The target is an MmcQ/YjbR family DNA-binding protein from Bacillota.

Target sequence: MTFQETISAYIQERYQITPDFPFKKHPDYLVFRHPRNAKWFALIMPLDAQLLGATENKQLTILTVKLAPELIALLKNQPGYFPAYHMNKEHWLSLSEEIPLSQVFSFIDESYQRSY

Starting nanobody binder, numbered sequentially along its chain: DVQLVESGGGSVQAGGSLRLSCAASGKRIYDLTAGWFRQAPGKEREGVAAGSNAGDTTYYADSVKGRFTVSLDNAENTVYLQMNSLKPEDTALYYCAATEDLFITKISPKNFDYWGQGTQVTVSS

Here is the predicted structure of the unmutated complex.
């Protein structure tokens, strides 16, 4: 399963939430939002890695989640993490598929709670 | 396809408050970056405040920080501008504006696609 499929399956199983595709110019970007208040808690964006500062022109899929600012400050300079792409960099963090899934799922759960 | 209709303008004494409303139709406000611009006589249109509730992003001009608050209400599909501690220099025609570009980091008229008709705010000494 792809990184996107794995995350989508986790969110579906745990929260019964399916993604939205709100970006006209980026129809392959998807968003998971709380049903109660429509706030976003996870974004999945396939993009060119050069947009994140990489030297290679290759496709990369990132997950962007809302985390505690102190956790973001700790993680943002570590391999596989990036300052949030387009989102508020104090409250959001982007990560790639090289991050272990157990950590990825934990961050999704924290983002869900922080956005509720 | 998106239509924006402003209301809530009027006259007030300096130090007073007003709340502007902008009713949106044609698209959910949560899927837009939305906000407010103003144009005083003889001046260029300037950004006042904008944001997206979906992304928790807000922008304020330095001249209004701490006095103005932008908010979006999904249930009413409406953008608000709460204006407190009003000054005569806040006198202007206020426009609601929106764009489908959720990644705007800069509030400039050229980055917004949809515009309301404007509502006049007049602050007297």
């Amino acid at each position: 399963m792809t990184f996107q499929e794995t995350i989508s399956a986790y969110i579906q199983e745990r929260y019964q939430i399916t993604p939205d595709f709100p970006f006209k110019k980026h129809p392959d970007y998807l968003v998971f939002r709380h049903p109660r208040n429509a706030k976003w808690f996870a974004l999945i964006m396939p993009l060119d890695a050069q947009l994140l500062g990489a030297t290679e022109n290759k496709q990369l899929t990132i997950l962007t989640v809302k985390l505690a600012p102190e956790l973001i400050a700790l993680l943002k300079n570590q391999p596989g993490y990036f300052p949030a792409y387009h989102m508020n960099k104090e409250h959001w963090l982007s990560l790639s598929e090289e991050i272990p899934l157990s950590q990825v799922f934990s961050f999704i759960d924290e983002s869900y709670q922080r956005s509720y | 396809d998106v239509q924006l209709v402003e209301s809530g303008g009027g006259s007030v004494q300096a130090g007073g408050s007003l709340r502007l409303s902008c009713a949106a139709s044609g698209k959910r406000i949560y899927d837009l970056t939305a906000g407010w611009f103003r144009q005083a006589p003889g001046k260029e249109r300037e950004g006042v405040a904008a944001g997206s509730n979906a992304g928790d992003t807000t922008y304020y001009a330095d001249s209004v920080k701490g006095r103005f608050t932008v908010s979006l209400d999904n249930a009413e599909n409406t953008v608000y501008l709460q204006m407190n501690s009003l000054k005569p220099e806040d006198t202007a025609l206020y426009y609601c504006a929106a764009t489908e570009d959720l990644f705007i980091t800069k509030i400039s008229p050229k980055n917004f696609d949809y515009w309301g008709q404007g509502t006049q705010v007049t602050v007297s000494s």

All structures and binding effects described here come from computed predictions rather than measurements.

What happens when the binder changes Tyr30 to Phe in CDR1 and Glu100 to Pro in CDR3? The variant is predicted to bind more weakly, so the starting design remains the parent sequence. Tyr30 rests against target Ala38 and Lys39, while Glu100 only grazes target Lys24. The variant cannot be placed reliably, and neither substitution can be blamed alone.

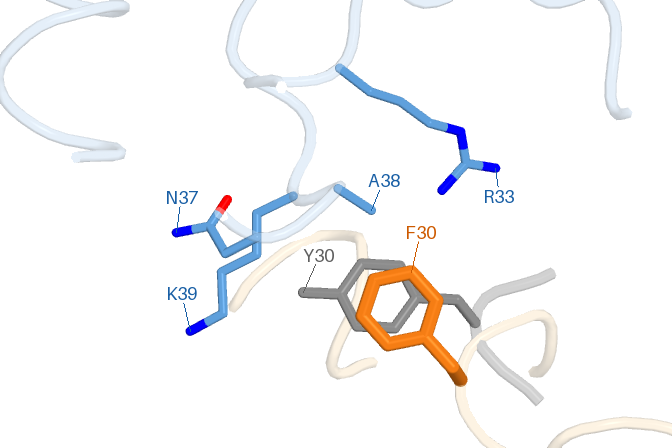
Binder Tyr30 to Phe, old side chain gray and new orange, with target Arg33, Ala38 and Lys39 in blue. In every panel, a dashed line is a polar contact in that particular model; a bond that most other predictions lack is treated as absent in the text.

How does binder Asp31 to Ser in CDR1 fare? It is computed to be unfavorable. Asp31 forms a salt bridge with target Arg33, and no dependable complex emerges with serine, plausibly because a neutral side chain cannot balance that positive charge.

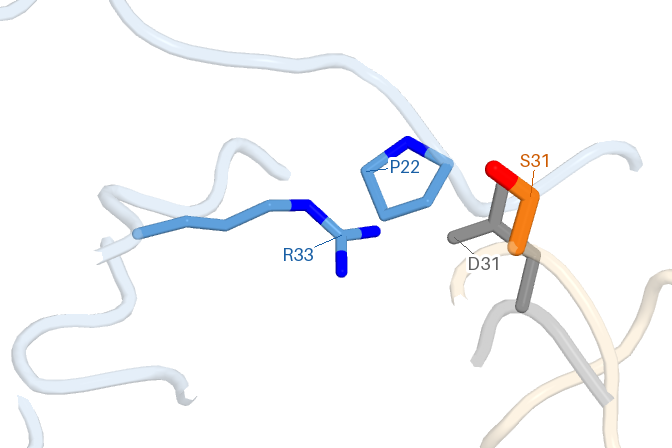
Binder Asp31 to Ser, with target Pro22 and Arg33.

What about binder Phe103 to Val in CDR3? This is expected to enhance affinity and enters the parent sequence. Phenylalanine touches target Phe23, Tyr29, Met45 and His86, whereas valine keeps only His86. However, the binder shifts: its Tyr30 reaches target Trp40, and its Gly55 and Asp56 make backbone hydrogen bonds to target Asn88. The smaller side chain may let other loops settle better.

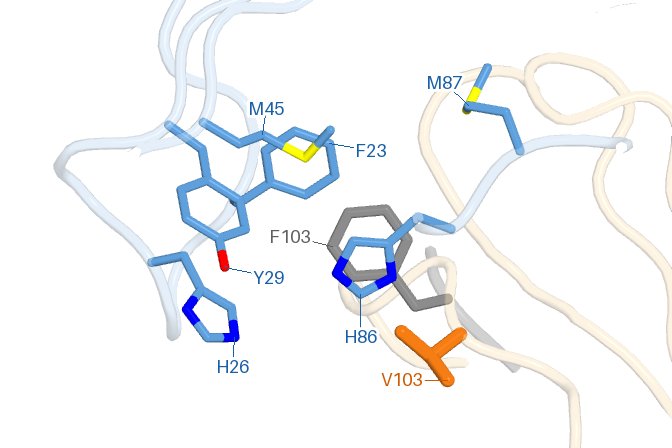
Binder Phe103 to Val, with target Phe23, Tyr29, Met45 and His86.

What follows from binder Ala54 to Val in CDR2 with Asp113 to Asn in CDR3? The pair is predicted to be severely damaging. Ala54 lies against target Trp40, and Asp113 forms a salt bridge with target Lys25. Crowding or the lost charge could be responsible, but the variant has no trustworthy structure to consult.

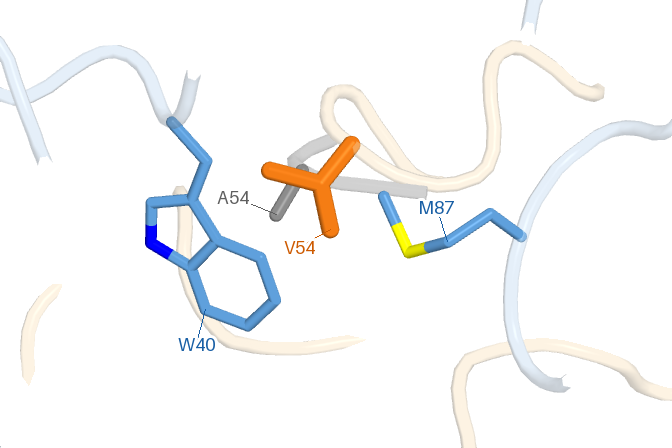
Binder Ala54 to Val, with target Trp40 and Met87.

How does the binder respond to Ser52 to Arg and Thr57 to Leu, both in CDR2? It is predicted to bind more tightly, and both are kept. Ser52 has no stable partner, whereas arginine hydrogen-bonds to the backbone of target His86. Position 57 trades target Asn88 for Met87, a natural hydrophobic partner for leucine, and binder Leu102 gains target Tyr29. Either substitution could supply the benefit.

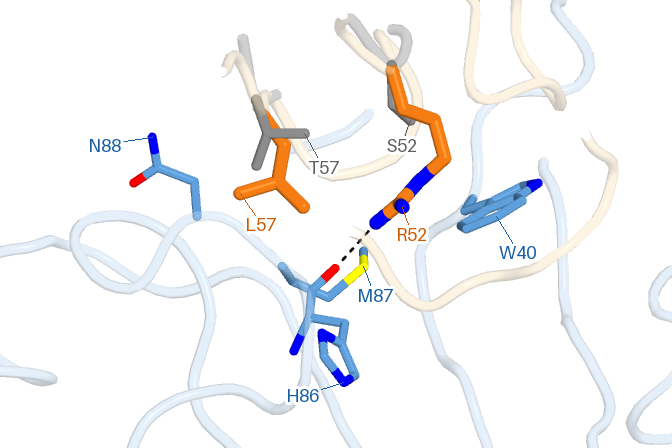
Binder Ser52 to Arg and Thr57 to Leu, with target Trp40, His86, Met87 and Asn88.

What does binder Arg52 to Glu do? It is expected to reduce affinity sharply, and the binding arrangement becomes uncertain. Glutamate reverses the charge and cannot donate a side-chain hydrogen bond as arginine can to the backbone of target His86, which suggests that an acid suits this spot poorly.

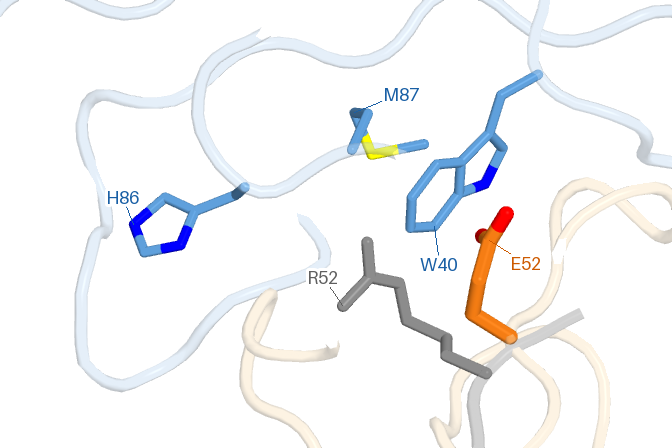
Binder Arg52 to Glu, with target Trp40, His86 and Met87.

What if a trial combines binder Arg28 to Lys in CDR1 with Arg52 to Tyr? The result is inferior by the score. Arg28 sits near the like charge of target Arg33, while lysine leans on target Ala38. Tyrosine replaces the bond to target His86 with packing against Trp40 and Met87. These contacts do not reveal which substitution is costly.

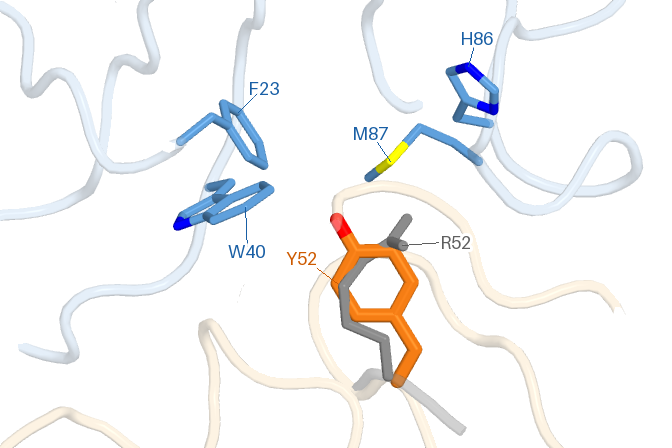
Binder Arg52 to Tyr, with target Phe23, Trp40, His86 and Met87.

How does binder Tyr30 to Arg turn out? Weaker binding is predicted. Tyrosine lies against target Lys39 and Trp40 and hydrogen-bonds to the Trp40 backbone, whereas arginine lands near target Arg33. The binder shifts, bringing its Arg52 near Arg33 too and losing hydrogen bonds from Asp31 and Arg52. Repulsion probably helps outweigh the new links from binder Ala54 to target Trp40 and binder Asp56 to target Lys39.

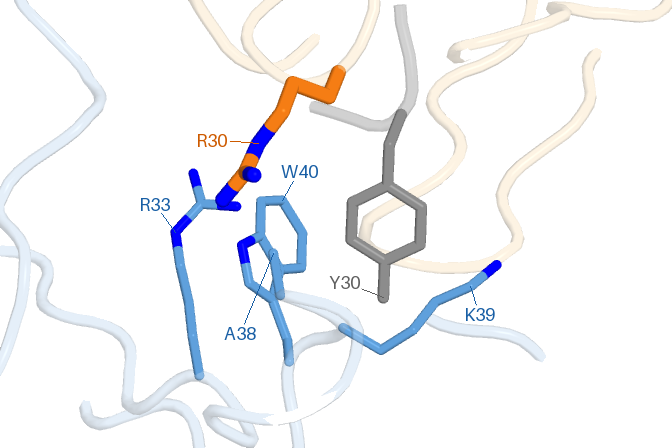
Binder Tyr30 to Arg, with target Arg33, Lys39 and Trp40.

And binder Arg28 to Trp? This substitution is computed to be favorable and joins the parent sequence. A positive charge near target Arg33 gives way to a neutral ring resting on target Ala38, so relief of repulsion and added packing may both contribute.

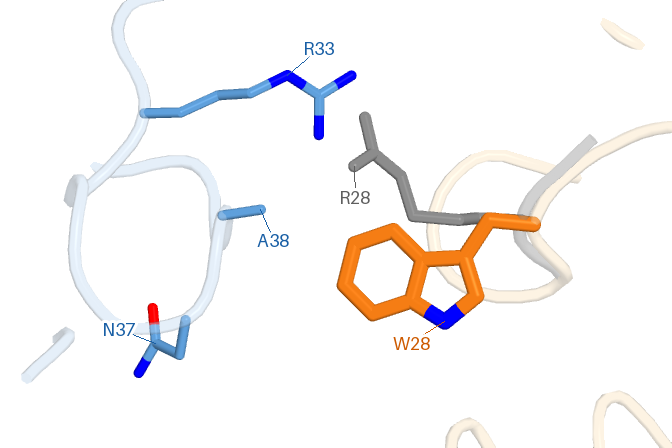
Binder Arg28 to Trp, with target Arg33, Asn37 and Ala38.

What comes of binder Tyr30 to Glu with Leu102 to Trp in CDR3? Together they are expected to reduce affinity. Glutamate retains tyrosine's contacts and adds target Ala38. Tryptophan keeps leucine's target partners, Phe23, Tyr29, Trp40 and His86, and adds Leu43 and Met87. Despite further gains elsewhere, binder Arg52 loses its hydrogen bond and binder Asp113 its salt bridge. A broader interface need not be a better one.

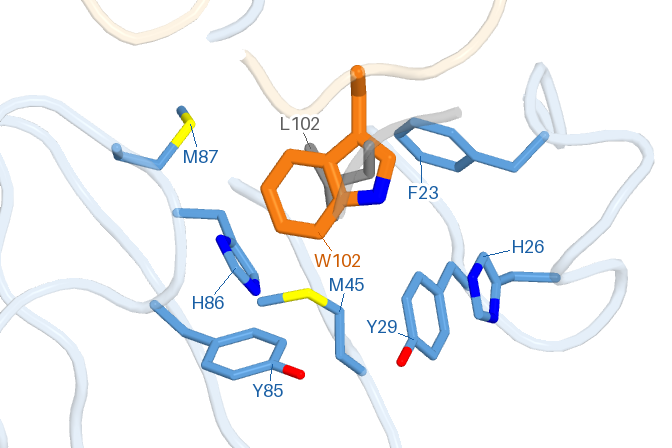
Binder Leu102 to Trp, with target Phe23, Tyr29, His86 and Met87.

What is the effect of binder Leu57 to Ser with Val103 to Phe? This variant is predicted to bind far more weakly and has no convincing docked structure. Leu57 covers target His86, Met87 and Asn88, and Val103 touches His86. Small, polar serine may forfeit that coverage, although the trial does not isolate it.

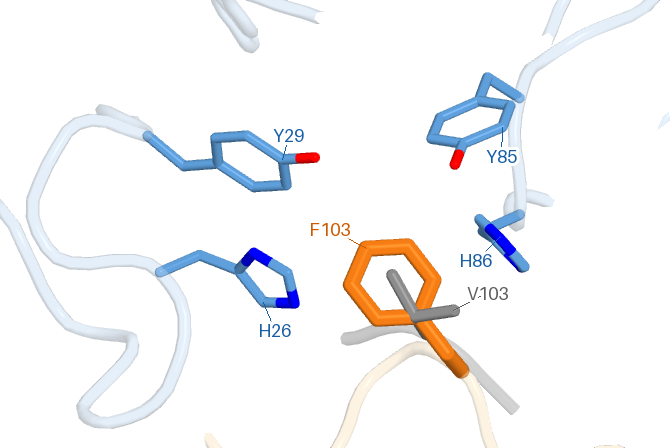
Binder Val103 to Phe, with target His26, Tyr29, Tyr85 and His86.

What if binder Val103 to Phe accompanies Leu57 to Val instead? The pair is predicted to be tolerated, with little change, and is not adopted. Val57 retains only target Met87, while Phe103 spreads over target Phe23, Tyr29, Met45, Tyr85 and His86. Binder Asp31, Leu102 and Asp113 lose their links to target Trp40, Tyr29 and Lys25, respectively. Only position 57 differs from the previous trial, suggesting that it needs hydrophobic character here.

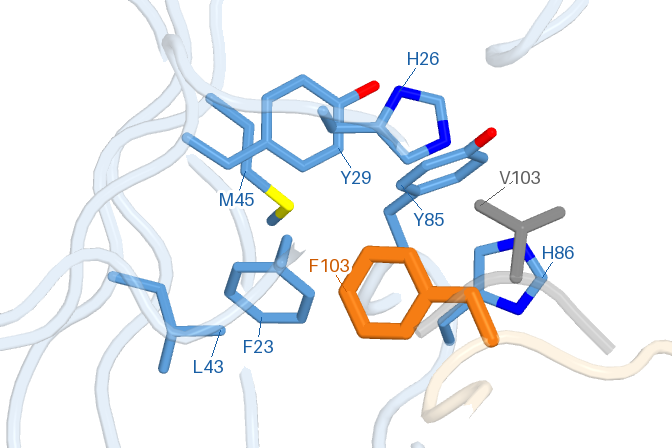
Binder Val103 to Phe, with target Phe23, Tyr29, Met45, Tyr85 and His86.

How does binder Asp56 to Thr in CDR2 fare? It is far inferior by the score. Aspartate forms a salt bridge with target Lys66, hydrogen-bonds to Trp92, and meets Asn88 through packing and a backbone hydrogen bond. Branched, neutral threonine may fit this polar site poorly, though its contacts cannot be modelled reliably.

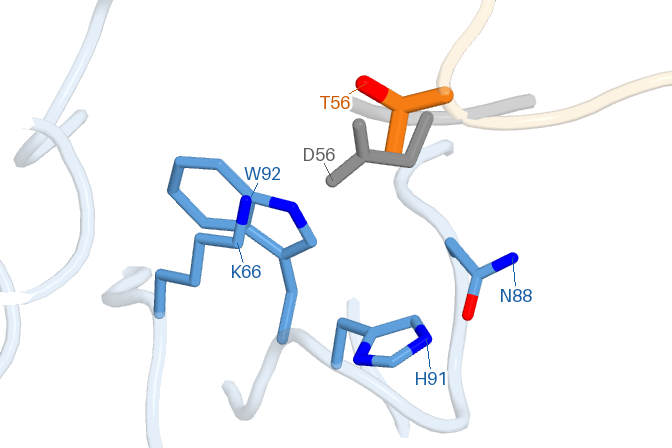
Binder Asp56 to Thr, laid onto the parent's pose, with target Lys66, Asn88 and Trp92.

What does binder Tyr30 to Asp bring? A large loss of affinity is expected, and no clear binding mode emerges. Short, charged aspartate probably cannot replace the ring's packing against target Lys39 and Trp40.

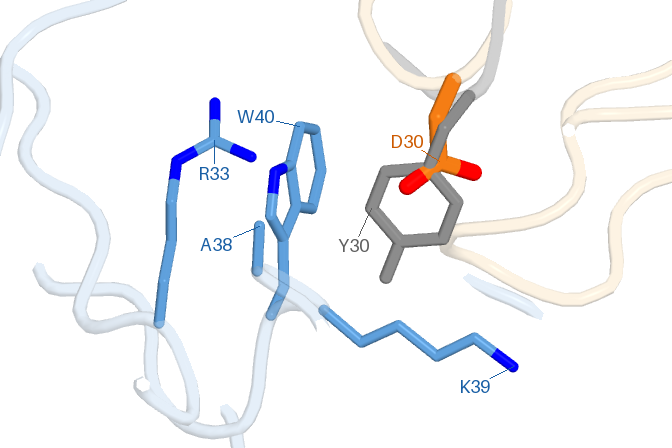
Binder Tyr30 to Asp, laid onto the parent's pose, with target Arg33, Lys39 and Trp40.

What about binder Gly55 to Tyr with Asp56 to Asn in CDR2? The combination is computed to be strongly unfavorable. Both original residues make backbone hydrogen bonds with target Asn88. A bulky ring or an altered polar side chain might disturb this loop, but the variant's placement is too uncertain to tell.

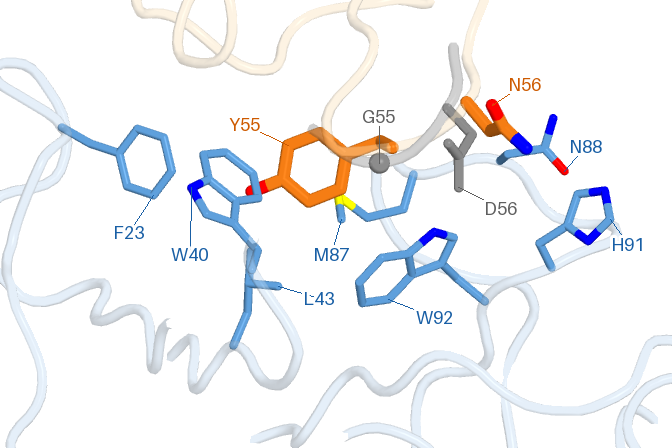
Binder Gly55 to Tyr and Asp56 to Asn, laid onto the parent's pose, with target Trp40, Met87, Asn88 and Trp92.

How does the binder take Val103 to Ser? Predicted binding is essentially unchanged, and the parent sequence keeps valine. Packing against target His86 gives way to glancing contacts with Phe23, Lys25, His26 and His86. Binder Leu102 exchanges target Tyr29 for Pro22, while binder Asp31 loses its hydrogen bond and Asp113 its salt bridge. Close packing at position 103 appears dispensable.

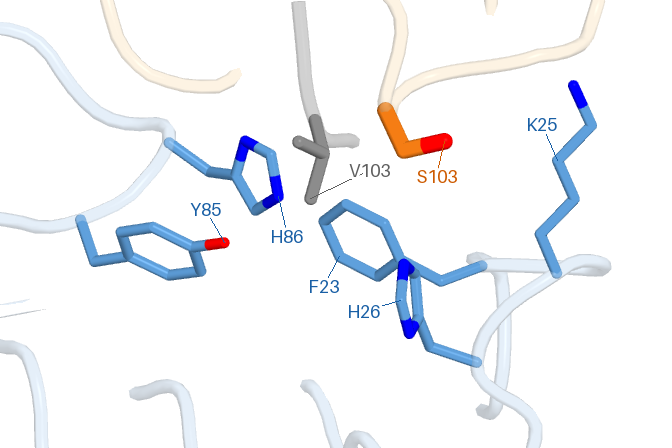
Binder Val103 to Ser, with target Phe23, Lys25, His26 and His86.

What happens with binder Asp31 to Gln? It is predicted to be highly damaging. The salt bridge with target Arg33 becomes a hydrogen bond, the hydrogen bond to target Trp40 becomes packing, and binder Trp28 leaves target Ala38. Together with the serine trial, this suggests that the negative charge matters.

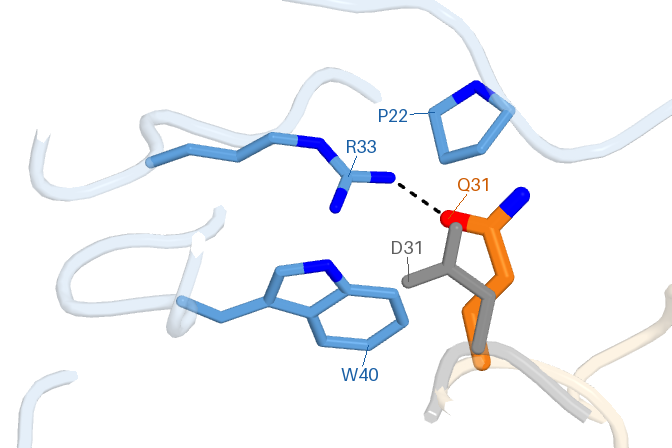
Binder Asp31 to Gln, with target Pro22, Arg33 and Trp40.

What results from binder Gly55 to Ser in CDR2 with Asn111 to Tyr in CDR3? The pair is predicted to be advantageous and is carried forward. Serine preserves the backbone bond to target Asn88 and adds packing against Met87, while neither residue at 111 engages the target steadily. Binder Val103 gains target His26, but binder Arg52 loses its bond to target His86, and binder Asp56 its links to target Lys66 and Trp92. These mixed changes do not clearly explain the gain or credit either substitution.

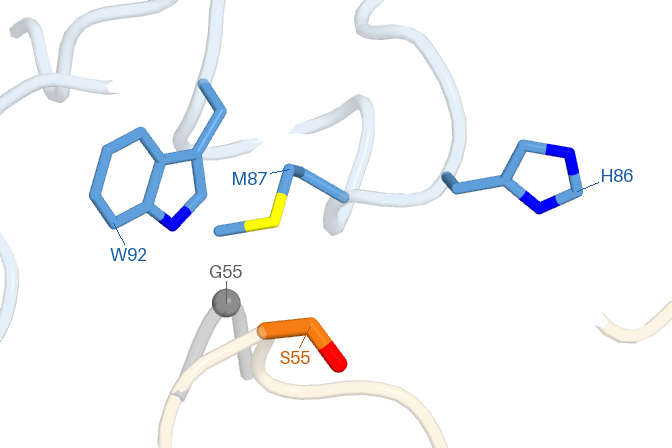
Binder Gly55 to Ser, with target His86, Met87 and Trp92.

That design is the best overall and is predicted to bind far more tightly than the start. It carries Arg28 to Trp, Ser52 to Arg, Gly55 to Ser, Thr57 to Leu, Phe103 to Val and Asn111 to Tyr.

Final binder sequence: DVQLVESGGGSVQAGGSLRLSCAASGKWIYDLTAGWFRQAPGKEREGVAAGRNASDLTYYADSVKGRFTVSLDNAENTVYLQMNSLKPEDTALYYCAATEDLVITKISPKYFDYWGQGTQVTVSS

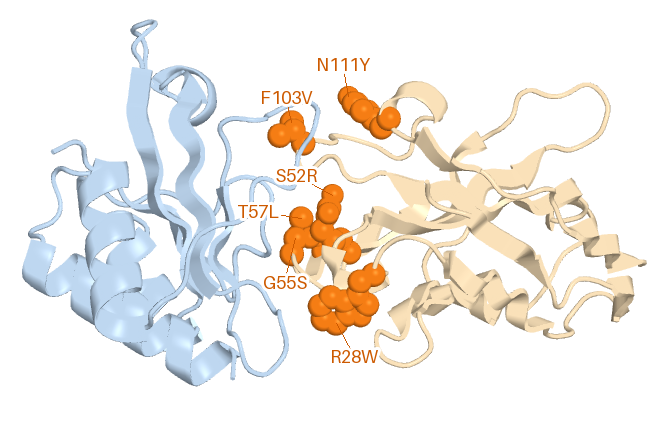
The whole final complex, target pale blue and binder pale orange, with side chains that differ from the start as orange spheres.

In the binder's CDR1, the predictions favor aspartate at 31 to pair with target Arg33, tyrosine at 30 against target Lys39 and Trp40, and tryptophan at 28 on target Ala38. In CDR2 they favor arginine at 52 and alanine at 54 beside target Trp40, a small residue at 55 and aspartate at 56 for backbone bonding to target Asn88, and a hydrophobic residue at 57 over target Met87.

In the modelled CDR3, Leu102 lies against target Phe23, Tyr29 and His86, and a small residue suffices at 103. Binder Glu100 and Asp101 pair with target Lys24 and Lys25, though neither is tested alone.

The predictions argue against placing positive charge near target Arg33, acids at binder positions 30 or 52, and replacing binder Asp31 or Asp56. They also give no reason to enlarge 102 or 103 merely to touch more of the target.